# Nanobody recognition of a Pantoea DUF2767 family protein

The target is a DUF2767 family protein from Pantoea: MSDYDELSESVYQEACRIVGQLCFMLAENDAETDREQLVYQLQMLLDLMQEYASDYTIALELALEQLSKK

The starting nanobody, numbered sequentially along its chain, is: EVQLVESGGGLVKPGGSLRLSCAASGFTSRRNIMAWFRQAPGKEREFVSAIVGYDTTVYARSVKGRFTISRDNAKNSLYLQMNSLRAEDTAVYYCAALVLVTTGGRAPLKVYWGQGTLVTVSS

Structure prediction before any mutation:
């Protein structure tokens, strides 16, 4: 039970890292680095991996949730 | 033109090892996401492993601990070291790249596939 808060923080840090990596990829390719583009890229990654990878997809889902809030 | 050419497949006994290579051209692999997928006869293509960003590696549950993905940016190449091979690892292995097709504005990712390399794990 006490590990829930530690897992949530670890997942949050990984989600931040994924978003940062995508921002740099988009910028290096002269693409827009806005919320809609980031959400699109995150969804593409999730669609490719979701049934097969476990820990990474949890962080992808958190990133999508955070960036989809208004 | 984006091209991906896989090599290194072959026949190996259970418990053995193989190293797959993927030579990439037409894009810089460091800027894009690269991955391995595989397809066994009669089954759907499944995700195996990916490199995201600089050095983030992702593995399917079925191969974690046995396979290692790596990239050589100087050679623009992707690798998959496969250890402790099992019969269920028998498949055609595909290199894939998620490449930003358009610069400026919205840039959709396009998935490019190689032609595949056969790995057979059998006694």
């Amino acid at each position: 039970m006490s590990d829930y808060d530690e897992l949530s923080e670890s997942v949050y840090q990984e989600a931040c890292r994924i978003v940062g990596q995508l921002c740099f990829m988009l910028a290096e390719n002269d693409a827009e680095t806005d919320r809609e583009q980031l959400v699109y890229q995150l969804q593409m990654l999730l669609d490719l991996m979701q049934e097969y990878a476990s820990d990474y997809t949890i962080a992808l889902e958190l990133a999508l949730e955070q960036l989809s809030k208004k | 033109e984006v091209q991906l050419v896989e090599s290194g497949g072959g026949l190996v006994k259970p418990g053995g090892s193989l190293r797959l290579s993927c030579a990439a051209s037409g894009f810089t692999s460091r800027r894009n996401i690269m991955a391995w997928f595989r397809q066994a006869p009669g089954k759907e293509r499944e995700f195996v492993s990916a490199i995201v960003g600089y050095d983030t590696t992702v593995y399917a549950r079925s191969v974690k601990g046995r396979f290692t993905i790596s990239r050589d940016n100087a050679k623009n190449s992707l690798y998959l070291q496969m250890n402790s091979l099992r019969a269920e690892d028998t498949a055609v292995y595909y290199c894939a790249a998620l490449v930003l097709v358009t610069t400026g504005g919205r840039a959709p990712l396009k998935v490019y596939w190689g032609q595949g390399t056969l790995v057979t794990v059998s006694s």

Every structure and outcome here comes from computation, and none from measurement.

## T to W at position 56, T to K at position 103

This mutant is predicted to bind more loosely than the starting design, which remains the running best. In the binder, T56 of CDR2 hydrogen-bonds to target Q21, and T103 of CDR3 grazes target N29 and D30. The mutant cannot be placed reliably, so its contacts offer no explanation.

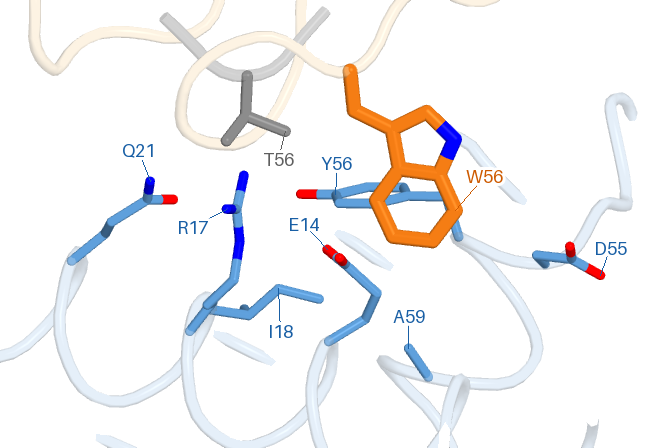
T to W at position 56 is shown with the old side chain gray, the new orange, and target residues including E14, Q21 and Y56 blue. Dashes in these pictures mark polar contacts in a single prediction; a bond that most other predictions lack is treated as absent in the text.

## N to D at position 32, A to V at position 50

Under these mutations, the modelled interface becomes weaker, and neither is kept. In CDR2, valine turns a glancing contact with target M49 into packing, while in CDR1, aspartate loses asparagine's faint contact with target M25. Added negative charge may suit this acidic target poorly, but neither mutation is tested alone.

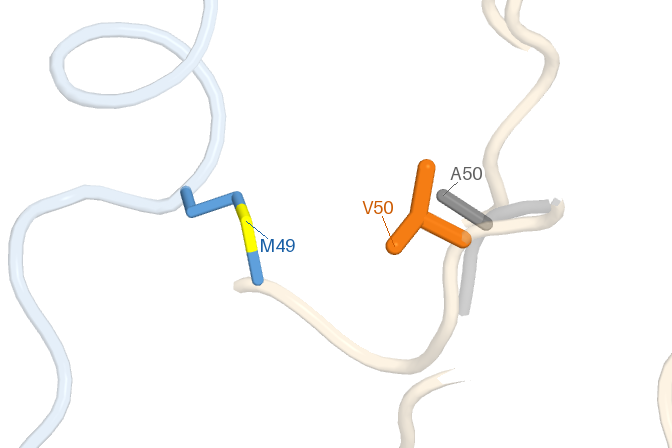
A to V at position 50 is shown beside target M49.

## G to A at position 53, L to Y at position 109

This mutant's affinity is estimated to be higher, making it the running best. In CDR3, L109 rests against target Q41. Tyrosine keeps that contact, reaches target M44, and adds a hydrogen bond to Q41 and a backbone hydrogen bond to target Y40.

In CDR2, position 53 still only brushes target Q21, though binder Y54 now meets target Q21 and F24. Either loop could supply the gain.

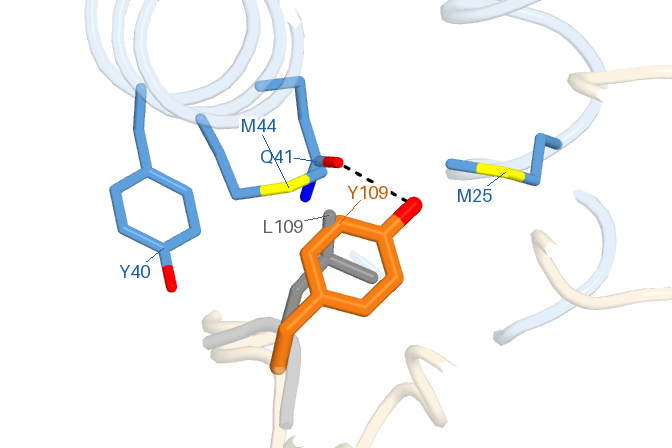
L to Y at position 109 is shown with target M25, Y40, Q41 and M44.

## P to R at position 108

With this mutation, predicted binding is enhanced, and the arginine is carried forward. Proline scarcely reaches target Y40, whereas arginine lies against it, plausibly because its long side chain can cover an aromatic ring. Nearby, binder R106 gains a salt bridge to target D34 and a hydrogen bond to target Q37, although binder A107 loses its backbone bond to target Q41.

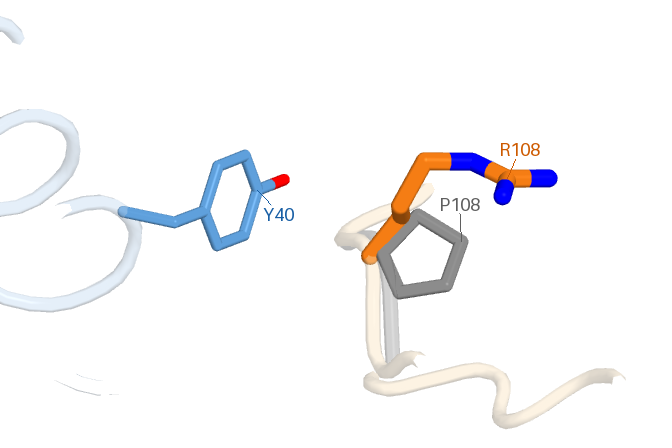
P to R at position 108 is shown beside target Y40.

## A to G at position 107

So edited, the binder is expected to bind about as strongly, and the running best stands. Both residues form a backbone hydrogen bond to target Q37, which needs no methyl group. Binder R106 loses its own hydrogen bond to Q37 at no evident cost.

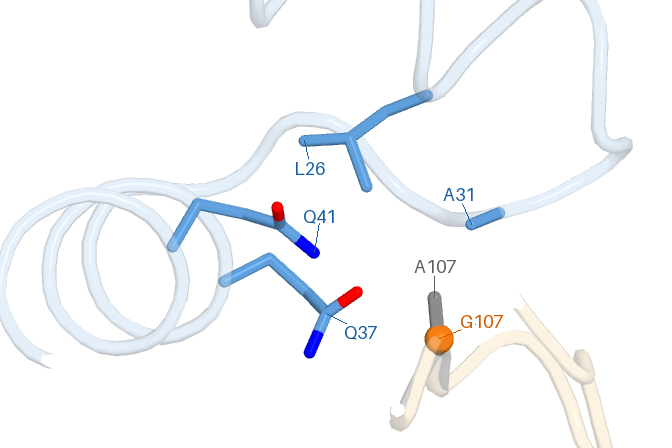
A to G at position 107 is shown with target L26, A31, Q37 and Q41.

## T to S at position 56, G to F at 105, R to H at 106, Y to L at 109

The prediction is far looser binding than the running best, and the mutant is dropped. Before mutation, binder G105 pairs backbones with target E32, and binder R106 forms salt bridges with target E32, D34 and E36. Mostly uncharged histidine would probably serve this acidic patch poorly, but without a reliable pose no single mutation can be blamed.

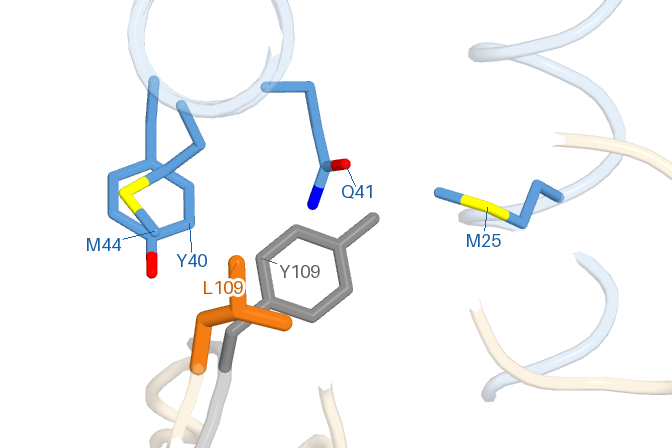
Y to L at position 109 is laid onto the earlier pose, with target M25, Y40, Q41 and M44.

## L to M at position 100, Y to L at position 109

Under this pair, the computed interface becomes far weaker, and the running best is unchanged. In CDR3, methionine extends leucine's contacts with target M25 and N29 to L26 and Q41. However, the pose shifts, and binder L109 only skims the target, without tyrosine's hydrogen bonds or packing. Losing that anchor may outweigh the added reach.

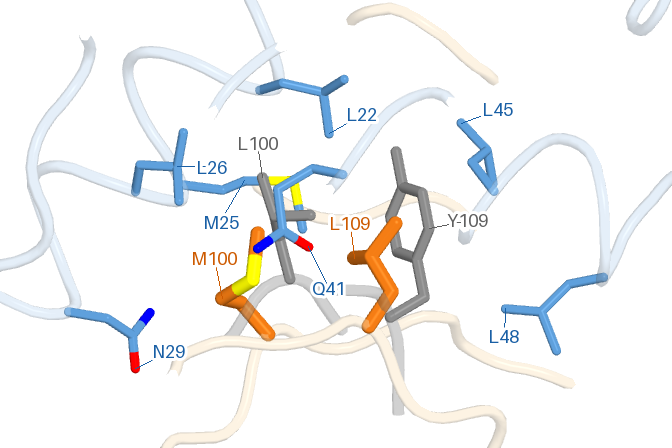
Y to L at position 109 and L to M at 100 are shown near target M25, L26 and Q41, with the old binder laid onto the new pose.

## V to T at position 52, L to I at 100, R to K at 106, Y to R at 109

This mutant's affinity is estimated to be far lower, and it is set aside. Binder T52 meets target Y56, I100 preserves leucine's contacts, and R109 retains the hydrogen bonds but packs less widely. Binder K106 loses arginine's salt bridges, suggesting that charge alone is insufficient there, though the other mutations may share the blame.

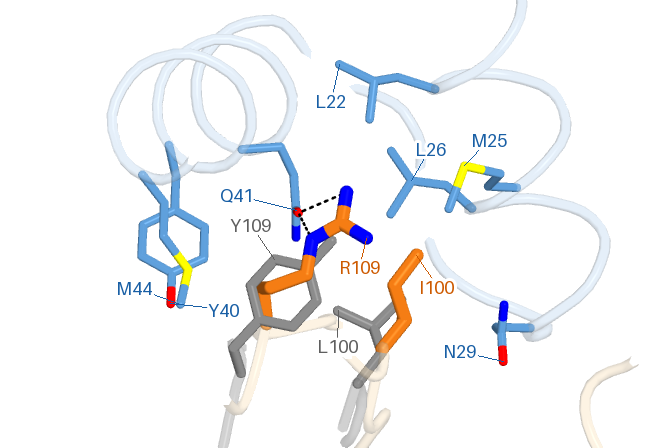
Y to R at position 109 and L to I at 100 are shown near target M25, N29, Q41 and M44.

## V to L at position 58, L to D at 100, R to Y at 106, R to I at 108

With these mutations, modelled binding is greatly diminished, and none is kept. No dependable pose emerges. Plausible costs include a charge where binder L100 meets nonpolar target M25, and removal of binder R106's salt bridges.

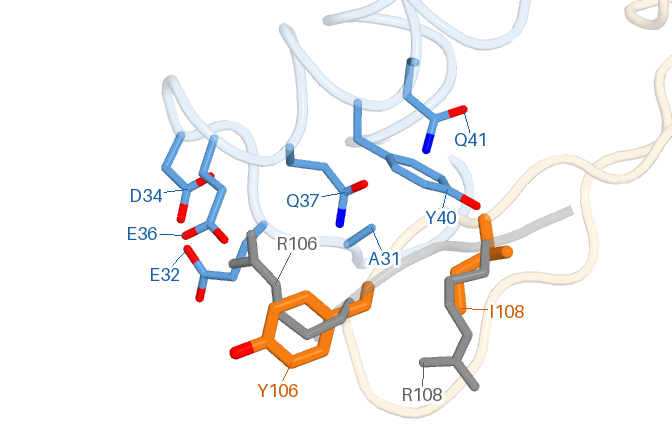
R to Y at position 106 and R to I at 108 are shown near target E32, D34, E36 and Y40.

## L to M at position 100, G to N at 104, A to G at 107, Y to L at 109

Edited this way, the binder is expected to bind more strongly, and it becomes the running best. Binder M100 again spans target M25, L26, N29 and Q41. This time binder L109 settles against target Q41, M44 and L45, while binder G107 forms backbone hydrogen bonds to target Q37 and Q41.

Only positions 104 and 107 distinguish this binder from the unfavorable M100/L109 double mutant. N104 makes no lasting contact, and G107 alone changes little, so one or both may act by letting the loop seat these side chains differently.

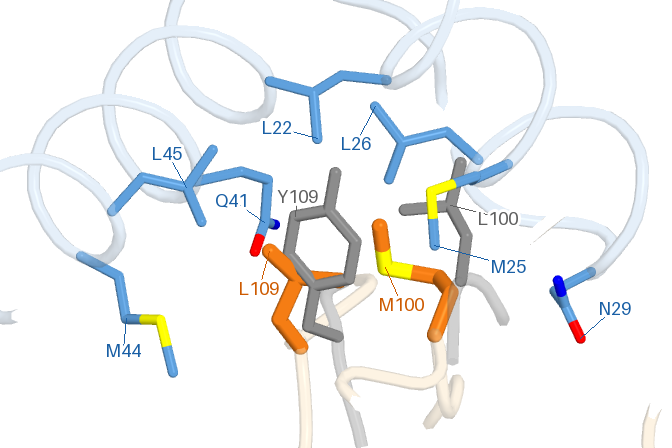
Y to L at position 109 and L to M at 100 are shown near target M25, Q41, M44 and L45, with the old binder laid onto the new pose.

## V to P at position 111

In predicted binding, this mutant is probably indistinguishable from the running best, and it is not adopted. In CDR3, proline presses against target M44, which valine only grazes, and binder L109 gains contact with target M25. The extra packing brings no clear benefit.

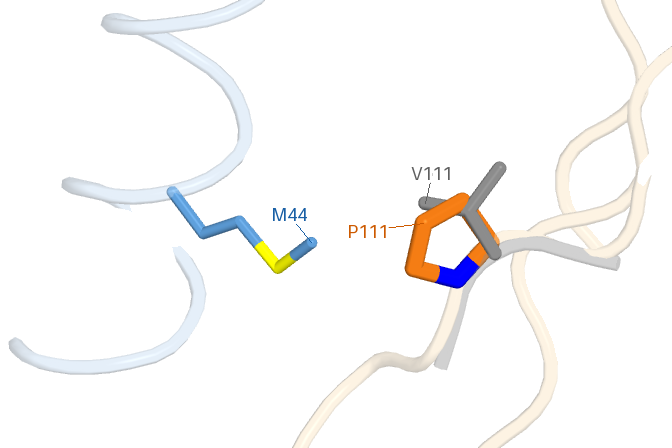
V to P at position 111 is shown beside target M44.

## T to R at position 56

Under this mutation, the modelled interface is neither clearly stronger nor weaker, so threonine stays. Arginine replaces a hydrogen bond to target E14 with a salt bridge, but leaves target Y56 and approaches the positive target R17. Attraction and repulsion may roughly cancel.

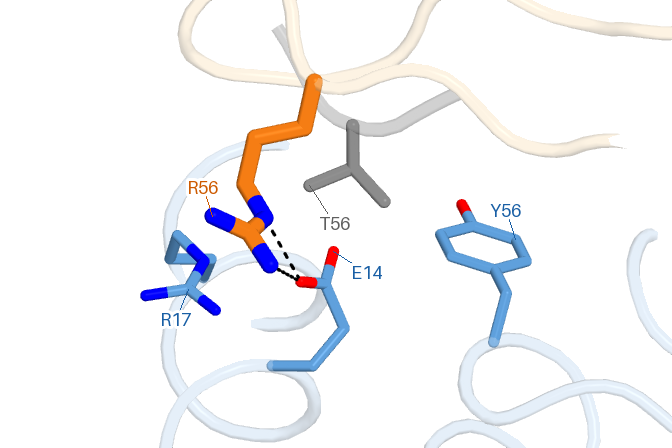
T to R at position 56 is shown with target E14, R17 and Y56.

## I to Y at position 33

This mutant's estimated affinity is far below that of the running best, so isoleucine stays. In CDR1, tyrosine keeps the contact with target L45 and adds target Q21, while binder L98 loses target M44. The larger, more polar ring may fit poorly and disturb neighboring packing.

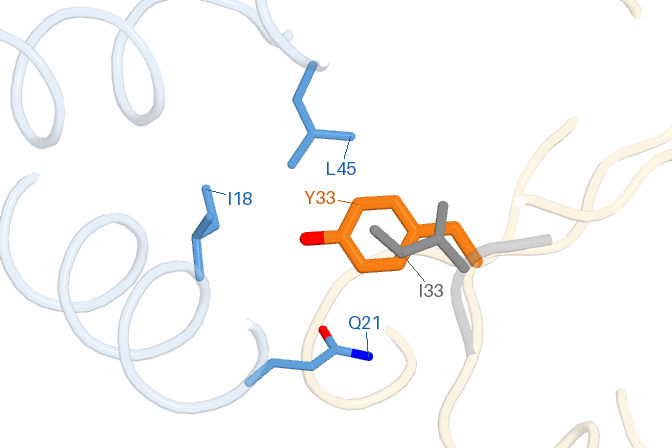
I to Y at position 33 is shown with target I18, Q21 and L45.

## V to L at position 111

With this mutation, computed binding is diminished, and valine is retained. Leucine loses even valine's light touch on target M44. Binder L98 and L109 also leave M44, and framework F37 leaves target L48, suggesting that the longer side chain unsettles the surrounding hydrophobic contacts.

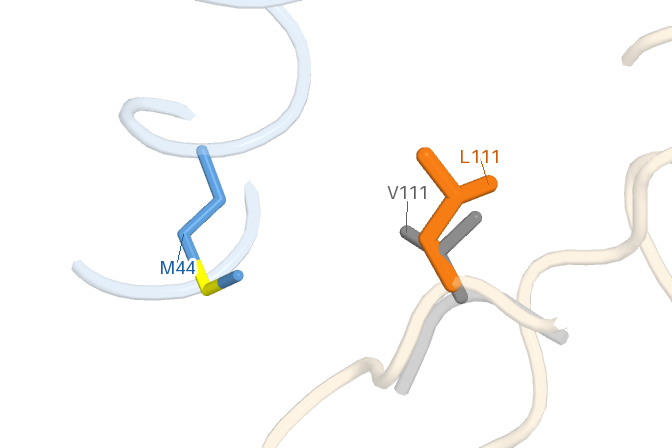
V to L at position 111 is shown beside target M44.

## Y to P at position 54, V to P at position 111

Given both prolines, the binder is expected to bind less strongly, and neither is kept. Binder P54 loses tyrosine's slight contact with target Q21, and binder P111 meets target M44 as binder L98 and L109 withdraw from it. Since P111 alone changes little, the loss points to P54, perhaps through a constrained CDR2 backbone.

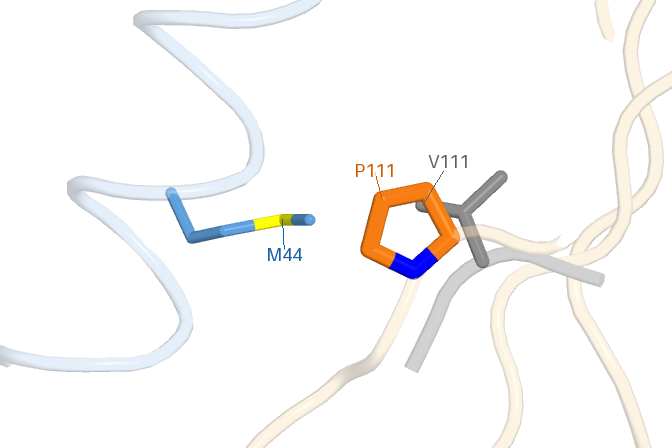
V to P at position 111 is shown with target M44.

## A to S at position 53, V to F at 58, R to Y at 106, G to T at 107

This mutant is predicted to bind far more loosely, and the running best stands. Binder F58 adds contact with target D55, and binder T107 with target N29 and A31. However, binder S53 loses alanine's backbone hydrogen bond to target Q21, and binder Y106 gives up the salt bridges to target D34 and E36. The lost polar contacts probably outweigh the new packing, though no mutation is isolated.

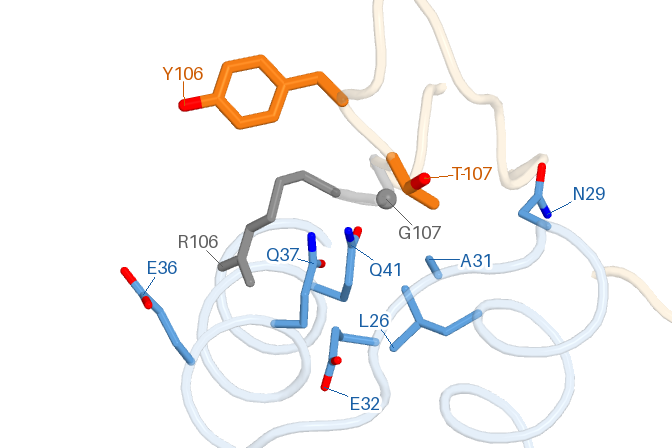
G to T at position 107 and R to Y at 106 are shown near target N29, A31, E36 and Q37.

## The resulting design

The best design overall is: EVQLVESGGGLVKPGGSLRLSCAASGFTSRRNIMAWFRQAPGKEREFVSAIVAYDTTVYARSVKGRFTISRDNAKNSLYLQMNSLRAEDTAVYYCAALVMVTTNGRGRLKVYWGQGTLVTVSS

It carries G to A at position 53, L to M at 100, G to N at 104, A to G at 107 and P to R at 108, with position 109 back at leucine. Its predicted binding is far better than the starting design's, with moderate confidence in the interface.

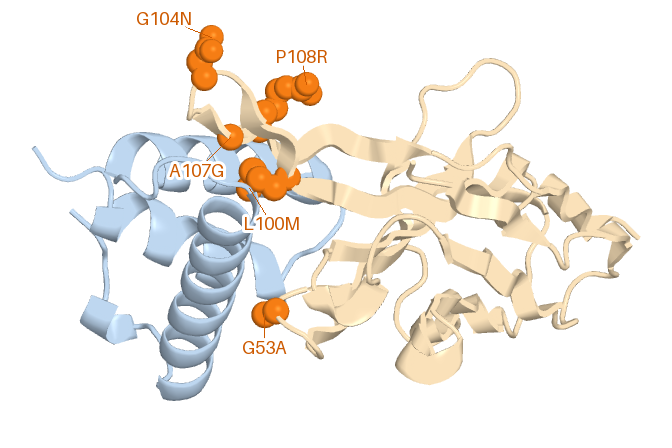
The final complex is shown with the target pale blue, the binder pale orange, and side chains that differ from the start as orange spheres.

## What this target wants from a binder

The predictions favor a CDR3 that combines charge pairing, backbone hydrogen bonds and nonpolar packing. Arginine at 106 engages target D34 and E36, and every mutant replacing it fares far worse, although always alongside other mutations. Arginine at 108, against target Y40, helps on its own. Binder G105 and G107 bond through the backbone to target E32, Q37 and Q41.

Around target M25, Q41 and M44, the models favor either binder L100 with Y109 or, better, M100 with L109 accompanied by N104 and G107. Outside CDR3, they retain compact, nonpolar binder I33 against target L45, and framework F37 and F47 against target L48, M49 and Y52.

The predictions discourage tyrosine at binder position 33, leucine at 111 and probably proline at 54. Added contacts alone are a poor guide, since several mutants gain them while losing established ones and are predicted to bind more weakly.